# Editing a minibinder against a Bifidobacterium cupin

The target was a cupin type-2 domain-containing protein from Bifidobacterium.

Target sequence: MHREAAYAKYFIGQSYLAPLVSGKEVNVSNVTFEAGCRNNWHIHHKACQILIAVGGRGYYQEWGKEPVELNPGDVVYVATETKHWHGAAPDSDFAHIAIMNAVDGASNEWLEPVEAEYDALR

Starting binder sequence: QNHIRFIFGPDDDDKEVIKLLIKALELLIEALKDRRKQYGDKMPPSALRQINFIIDIAERLLEYLRRQ

The two are predicted to dock like this:
């Protein structure tokens, strides 16, 4: 998942991506979110994702569930076809490792911005 | 403390996904250790601490996944 200029439309705030492993079977990146930055609700079709929190403080939420605070050492398994979002806390930056398996026909479906749910974190 | 906490972890029915994640972690650890070996003496202390922290978390996660 690349979130620089091409994906800025689907994020509120500023994030940065640094690829670490680019393979035929898996991709691994380090992703950093400035405080307040989060992506829109979205779904990974056919591919799954692991997030490994490595810095700061963030949040992860699946649709219909309560948000979960992420701290360094926390690991999230995002099953395929799961509507979710993640990003930094309002008062902290956040960094995580993103691992995604490579699957033919995989795609990302970007949905609505996370606003009311995010404002409730304050 | 370097505690690992799983949120929505994989189950036994995801054996192929677990295998792919193990491979991803092995590649990540290798890449980070190579970078540390090649550039570690030139890194700021904060960058070196971050690399060591990521390697530690990745190795602990790898151990967990291999037992599943």
């Amino acid at each position: 998942m690349h979130r620089e200029a091409a994906y800025a439309k689907y994020f509120i705030g500023q994030s940065y991506l640094a690829p670490l492993v680019s393979g035929k079977e898996v991709n691994v990146s380090n992703v950093t979110f400035e405080a307040g930055c989060r992506n829109n609700w979205h779904i990974h079709h056919k591919a799954c994702q692991i997030l490994i929190a490595v810095g700061g403080r963030g949040y992860y939420q699946e649709w219909g569930k309560e948000p979960v605070e992420l701290n360094p050492g926390d690991v999230v398994y995002v099953a395929t076809e799961t509507k979710h979002w993640h990003g930094a806390a309002p008062d902290s930056d956040f960094a995580h490792i993103a691992i995604m398996n490579a699957v033919d026909g995989a795609s990302n479906e970007w949905l609505e911005p996370v606003e009311a749910e995010y404002d409730a974190l304050r | 403390q370097n505690h690992i906490r799983f949120i929505f972890g994989p189950d036994d029915d995801d054996k192929e996904v677990i295998k792919l994640l193990i491979k991803a972690l092995e590649l990540l650890i290798e890449a980070l250790k190579d970078r540390r070996k090649q550039y570690g003496d030139k890194m700021p202390p904060s960058a070196l601490r971050q690399i060591n922290f990521i390697i530690d978390i990745a190795e602990r996660l790898l151990e967990y996944l291999r037992r599943q």

All structures and binding effects described here were computed, and none is an experimental finding.

## The helical face

The first mutant carried F53H, in the binder's second helix, where F53 had rested against target V54 and P72. The variant was predicted to bind better and became the parent. H53 held no steady contact. Binder L28 gained target I97, while binder L20 and L25 lost target E25 and I99, respectively. These shifts did not clearly explain the gain.

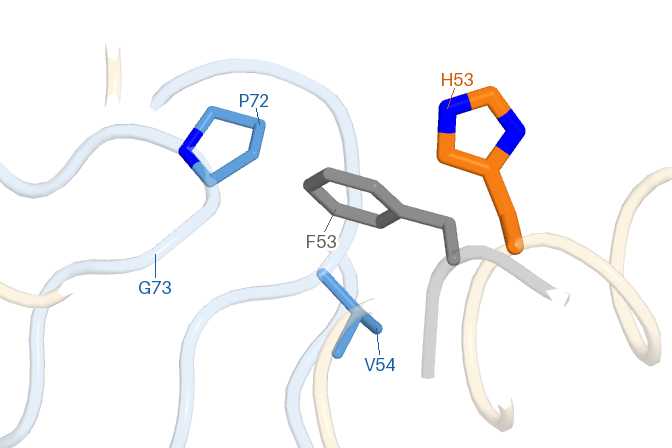
F53H near target V54, P72 and G73, with the old side chain gray, the new one orange and target residues blue. Each close-up shows one of several predicted models, with close polar atoms joined by dashes; some don't hold up in repeat predictions, and the text doesn't count them.

The next mutant combined L28D, L32V and Q50D. In the first helix, L28 had touched target L20, V28 and I97, and L32 had touched target L20; Q50, in the second, had grazed target N30. With these edits in place, the target was engaged far worse in the model, and the parent was kept. D28 lost target L20, V32 made only glancing contacts and D50 made no steady ones. A carboxylate among hydrophobic side chains was a likely cost, though no edit was tested alone.

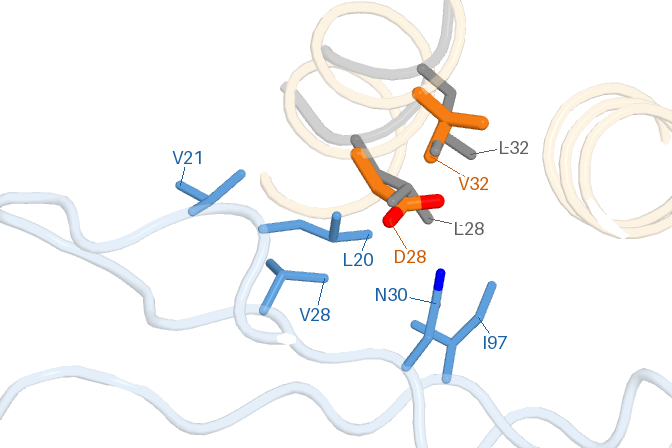
L28D and L32V beside target L20, V28, N30 and I97.

F6V, L20T and L32I came together. F6, on the binder's strand, had lain against target V75, binder L20 against target V26 and N101, and L32 against target L20. This binder was predicted to underperform the parent by a wide margin and was discarded. V6 scarcely reached V75, T20 kept only N101, and I32 had no stable partner. The shorter or differently branched side chains probably left hydrophobic surface uncovered.

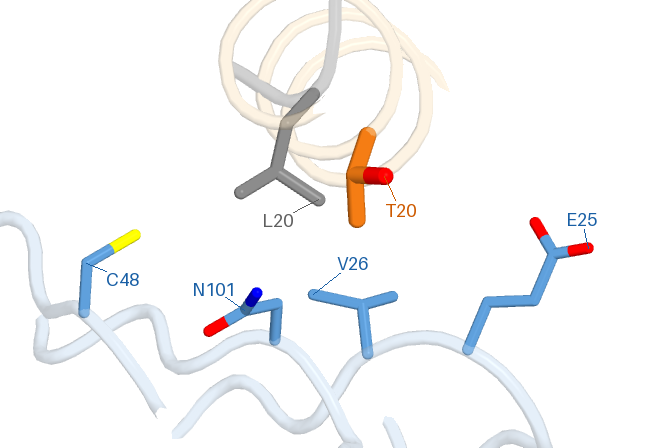
L20T with target E25, V26, C48 and N101.

L27Q replaced a first-helix leucine that leaned on target V21. When it was introduced, predicted binding held steady, so the parent stayed. Q27 still touched V21, suggesting that the nonpolar stem of glutamine could stand in for leucine there.

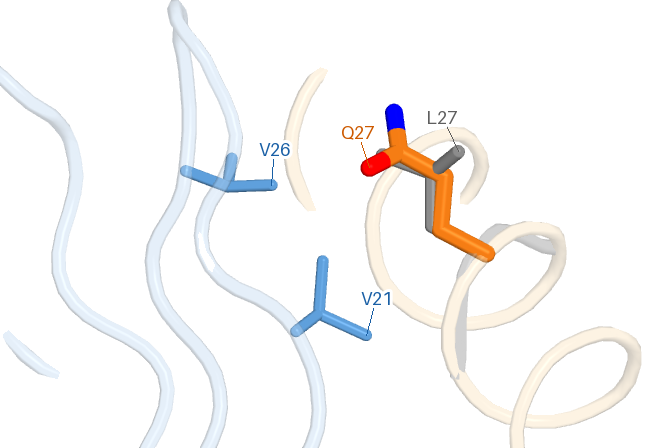
L27Q next to target V21 and V26.

A24V enlarged a first-helix alanine that sat against target V26 and I99. The variant was a far worse binder than the parent in the prediction and was set aside. V24 retained both partners, but binder L20 lost target V26, K23 lost target E25, and L28 lost target I97. The extra bulk probably pushed the helix off its seat, disturbing contacts on either side.

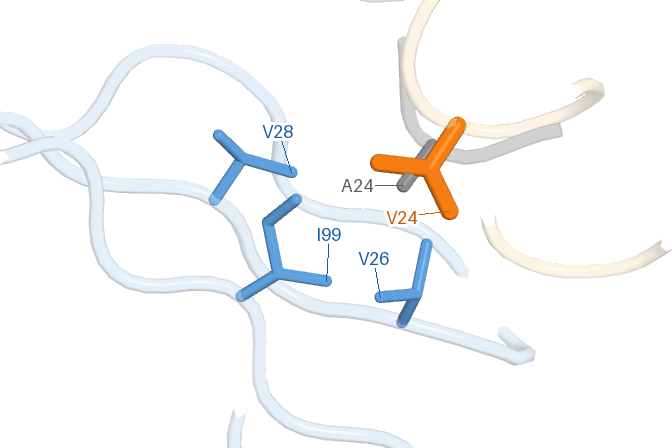
A24V facing target V26, V28 and I99.

A47E altered a second-helix alanine that had no steady contact with the target. Carrying it, the binder was expected to bind more strongly, and it became the parent. E47 hydrogen-bonded to the backbone of target M1, and binder Q50 also reached M1, although K23 lost target E25. The longer, polar side chain seemed to add an anchor at the target's N-terminus.

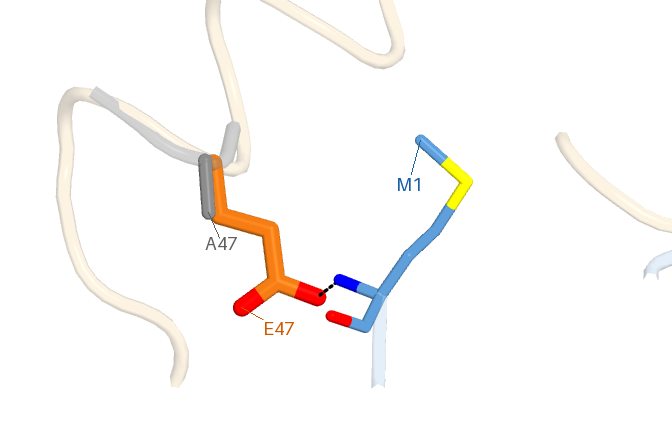
A47E beside target M1.

## The strand, its loop and the helices

R5E, L27Y and I54F were made together. On the strand, R5 had formed a salt bridge with target D74 and hydrogen bonds to the backbone of target E69, G73 and V75. L27 had touched target V21, and I54, in the second helix, target V54 and I97. The variant was dropped, with far worse predicted binding. The model could not place it reliably, so its contacts were unknown. Repulsion between E5 and target D74, or crowding by the new rings, could have been responsible.

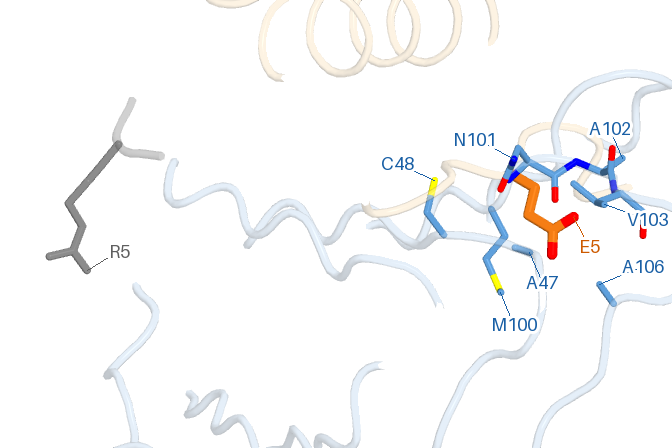
R5E, with the variant laid onto the parent's pose, and target C48, M100, N101 and V103 among the residues drawn.

L27E put an acid in place of the leucine lying on target V21. With it, the target was engaged about as well in the model as by the parent, which was retained. E27 kept the V21 contact, as glutamine had. The position probably lay near enough to solvent for a charged tip to stay hydrated.

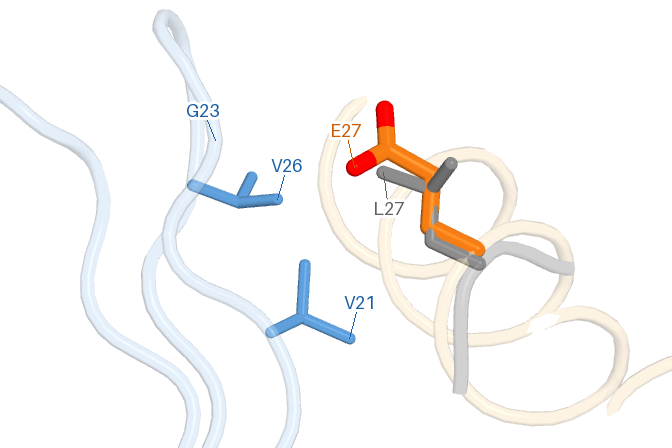
L27E near target V21, G23 and V26.

L20F exchanged the binder leucine touching target V26 and N101 for an aromatic residue. The mutant matched the parent in predicted binding and was not adopted. F20 kept those partners and added target I99 and M100, while binder R5 lost some contact with target D74. The site apparently had room for a ring, but the wider contact brought no net benefit.

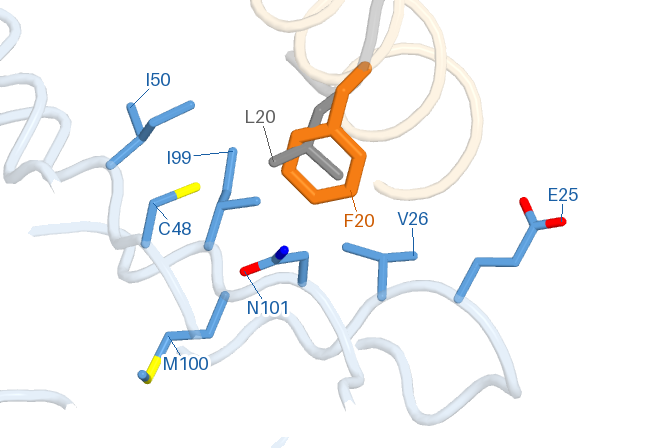
L20F among target V26, I99, M100 and N101.

F8K, A24H and E47A formed the next mutant. F8, in the loop after the strand, had nestled against target Y60, E62 and K65; A24 had faced target V26 and I99; and E47 had bonded to target M1. When these edits entered the parent, predicted binding declined steeply, and they were rejected. No dependable binding geometry emerged. Histidine probably crowded a site where even valine had been costly, but losing the F8 ring and the E47 hydrogen bond may also have mattered.

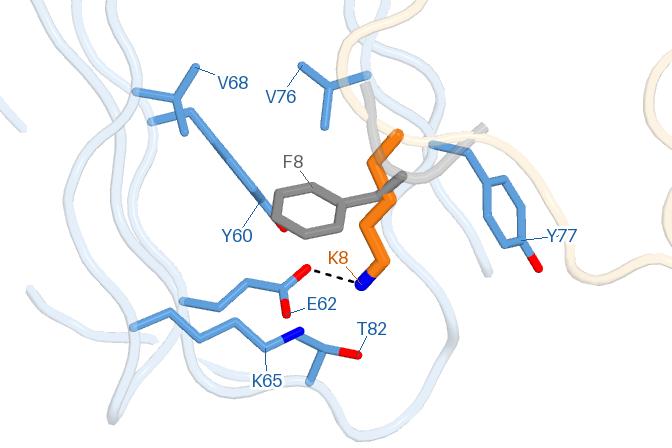
F8K with target Y60, E62, K65 and V68.

Another mutant joined L20N, E47D and Q50Y. Binder L20 had contacted target V26 and N101, E47 had bonded to target M1, and Q50 had touched M1 and hydrogen-bonded to target N30. This variant was computed to be a much poorer binder than the parent and went no further. N20 had no lasting contact and the shorter D47 only brushed M1. Y50 kept glutamine's partners and added target V54, but binder I7, L27 and L28 lost target D74, V21 and I97, respectively. The scattered losses plausibly outweighed anything tyrosine offered.

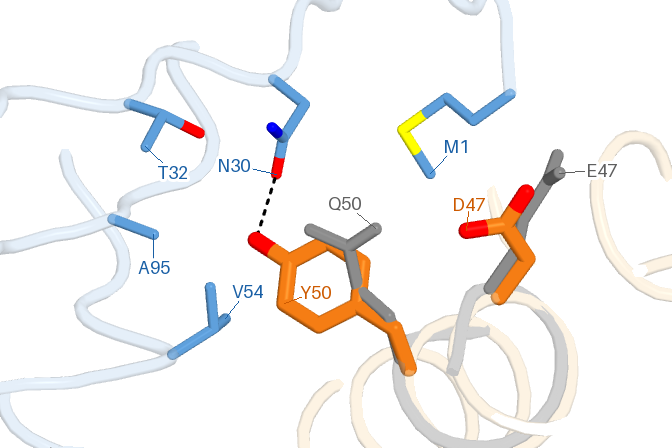
Q50Y and E47D near target M1, N30 and V54.

## The strand and the chain termini

R5Y, F6W and L61I were combined. R5 had supplied its backbone bonds and the salt bridge to target D74, F6 had touched target V75, and L61, in the second helix, target I52 and V75. Carrying these edits, the binder was predicted to be no different from the parent, which stayed in place. Y5 lost the salt bridge and the bonds to target E69 and G73, but still lay against D74 and paired with the V75 backbone. W6 added target Y77, I61 lost V75, and binder Q50 gained a hydrogen bond to target R3. Gains and losses may have cancelled; in this combination, at least, the salt bridge appeared dispensable.

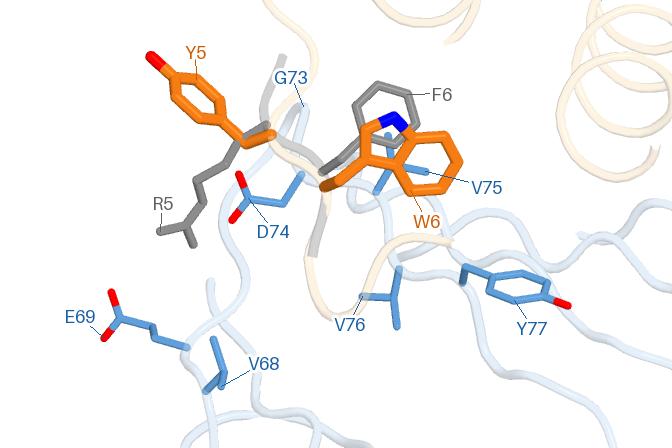
R5Y and F6W along target E69, G73, D74, V75 and Y77.

Q1S, I4F and G9P changed the loops flanking the binder's strand. Q1 had grazed target P72, I4 had rested on target G73, and G9 had skimmed target Y77. The variant bound better in the prediction and became the parent, with all three edits. S1 had no steady contact, F4 stayed on G73, and P9 still only skimmed Y77. Binder H53 gained target V54 as I54 lost it, and Q50 lost target M1. Proline may have stiffened the loop, or the ring may have covered G73 better, but the contacts did not single out a cause.

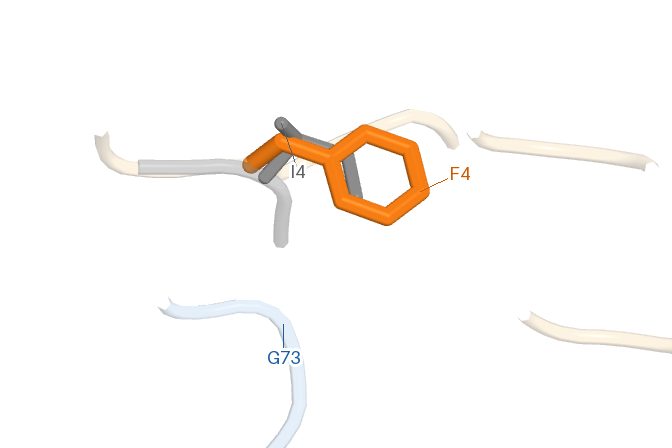
I4F beside target G73.

I51T changed a second-helix isoleucine that just reached target M1. With it in place, modelled binding was about equal to the parent's, and the edit was left out. T51 touched M1 just as lightly, so the position probably contributed little.

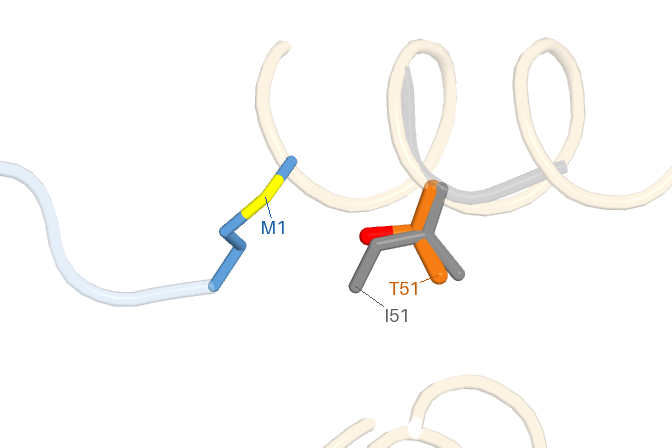
I51T near target M1.

## The first helix

A24K placed a long, charged residue where alanine met target V26 and I99. The mutant was predicted to fall far short of the parent and was discarded. Its position on the target could not be established with confidence. As with valine, lack of room was the likely problem, here compounded by a charge against a hydrophobic surface.

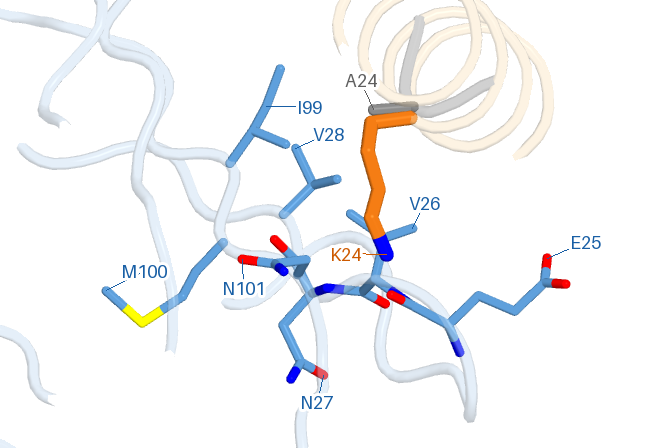
A24K, with the variant laid onto the parent's pose, near target V26, V28 and I99.

L27E was tried again in the newer parent, where the leucine still lay on target V21. Computed binding held steady, and the parent was unchanged. E27 kept V21 and came close to the like charge of target E25, while binder Q50 regained target M1. Any repulsion was apparently small or offset.

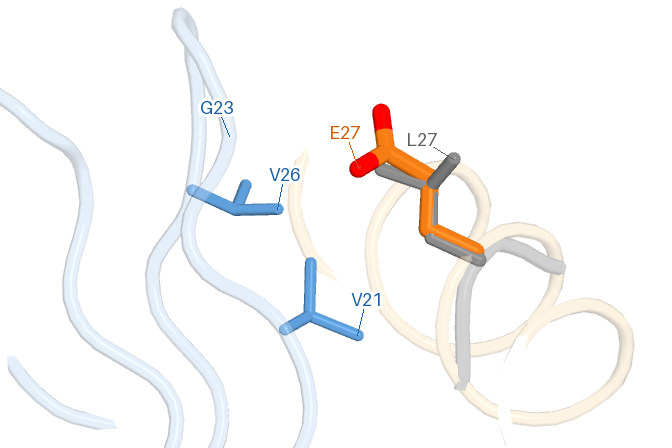
L27E with target V21, G23 and V26.

## The resulting complex

The best design carried Q1S, I4F, G9P, A47E and F53H. It was predicted to bind far better than the starting binder, through a confidently modelled interface in which H53 now hydrogen-bonded to the backbone of target V54.

Final sequence: SNHFRFIFPPDDDDKEVIKLLIKALELLIEALKDRRKQYGDKMPPSELRQINHIIDIAERLLEYLRRQ

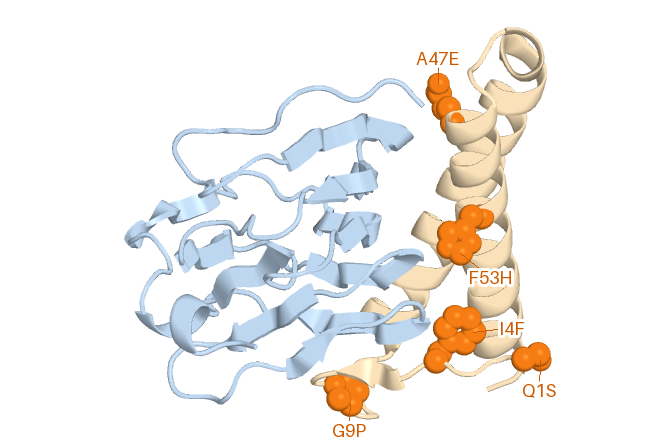
The whole final complex, with the target pale blue, the binder pale orange and side chains that differ from the start as orange spheres.

## What the target asked of a binder

The predictions favored a binder strand paired with target G73, V75 and Y77 through the backbone of R5 and I7, with aromatic side chains at binder positions 6 and 8 against target V75 and Y60. Position 5 accepted arginine or, alongside other edits, tyrosine.

On the first helix, the clearest preference was for alanine at position 24, facing target V26 and I99. Around it, the favored designs had leucine or phenylalanine at 20 and leucines at 28 and 32, while position 27 tolerated glutamine or glutamate. On the second helix, the predictions preferred glutamate at 47, within reach of target M1, and histidine over phenylalanine at 53, with I54, I57 and L61 covering target I97, V54 and I52.

The edits most clearly worth avoiding were those that enlarged binder position 24. Smaller polar residues at 20, acids at 5 or 28, valine at 6 and lysine at 8 also looked unfavorable in the predictions, though each was seen only together with other edits.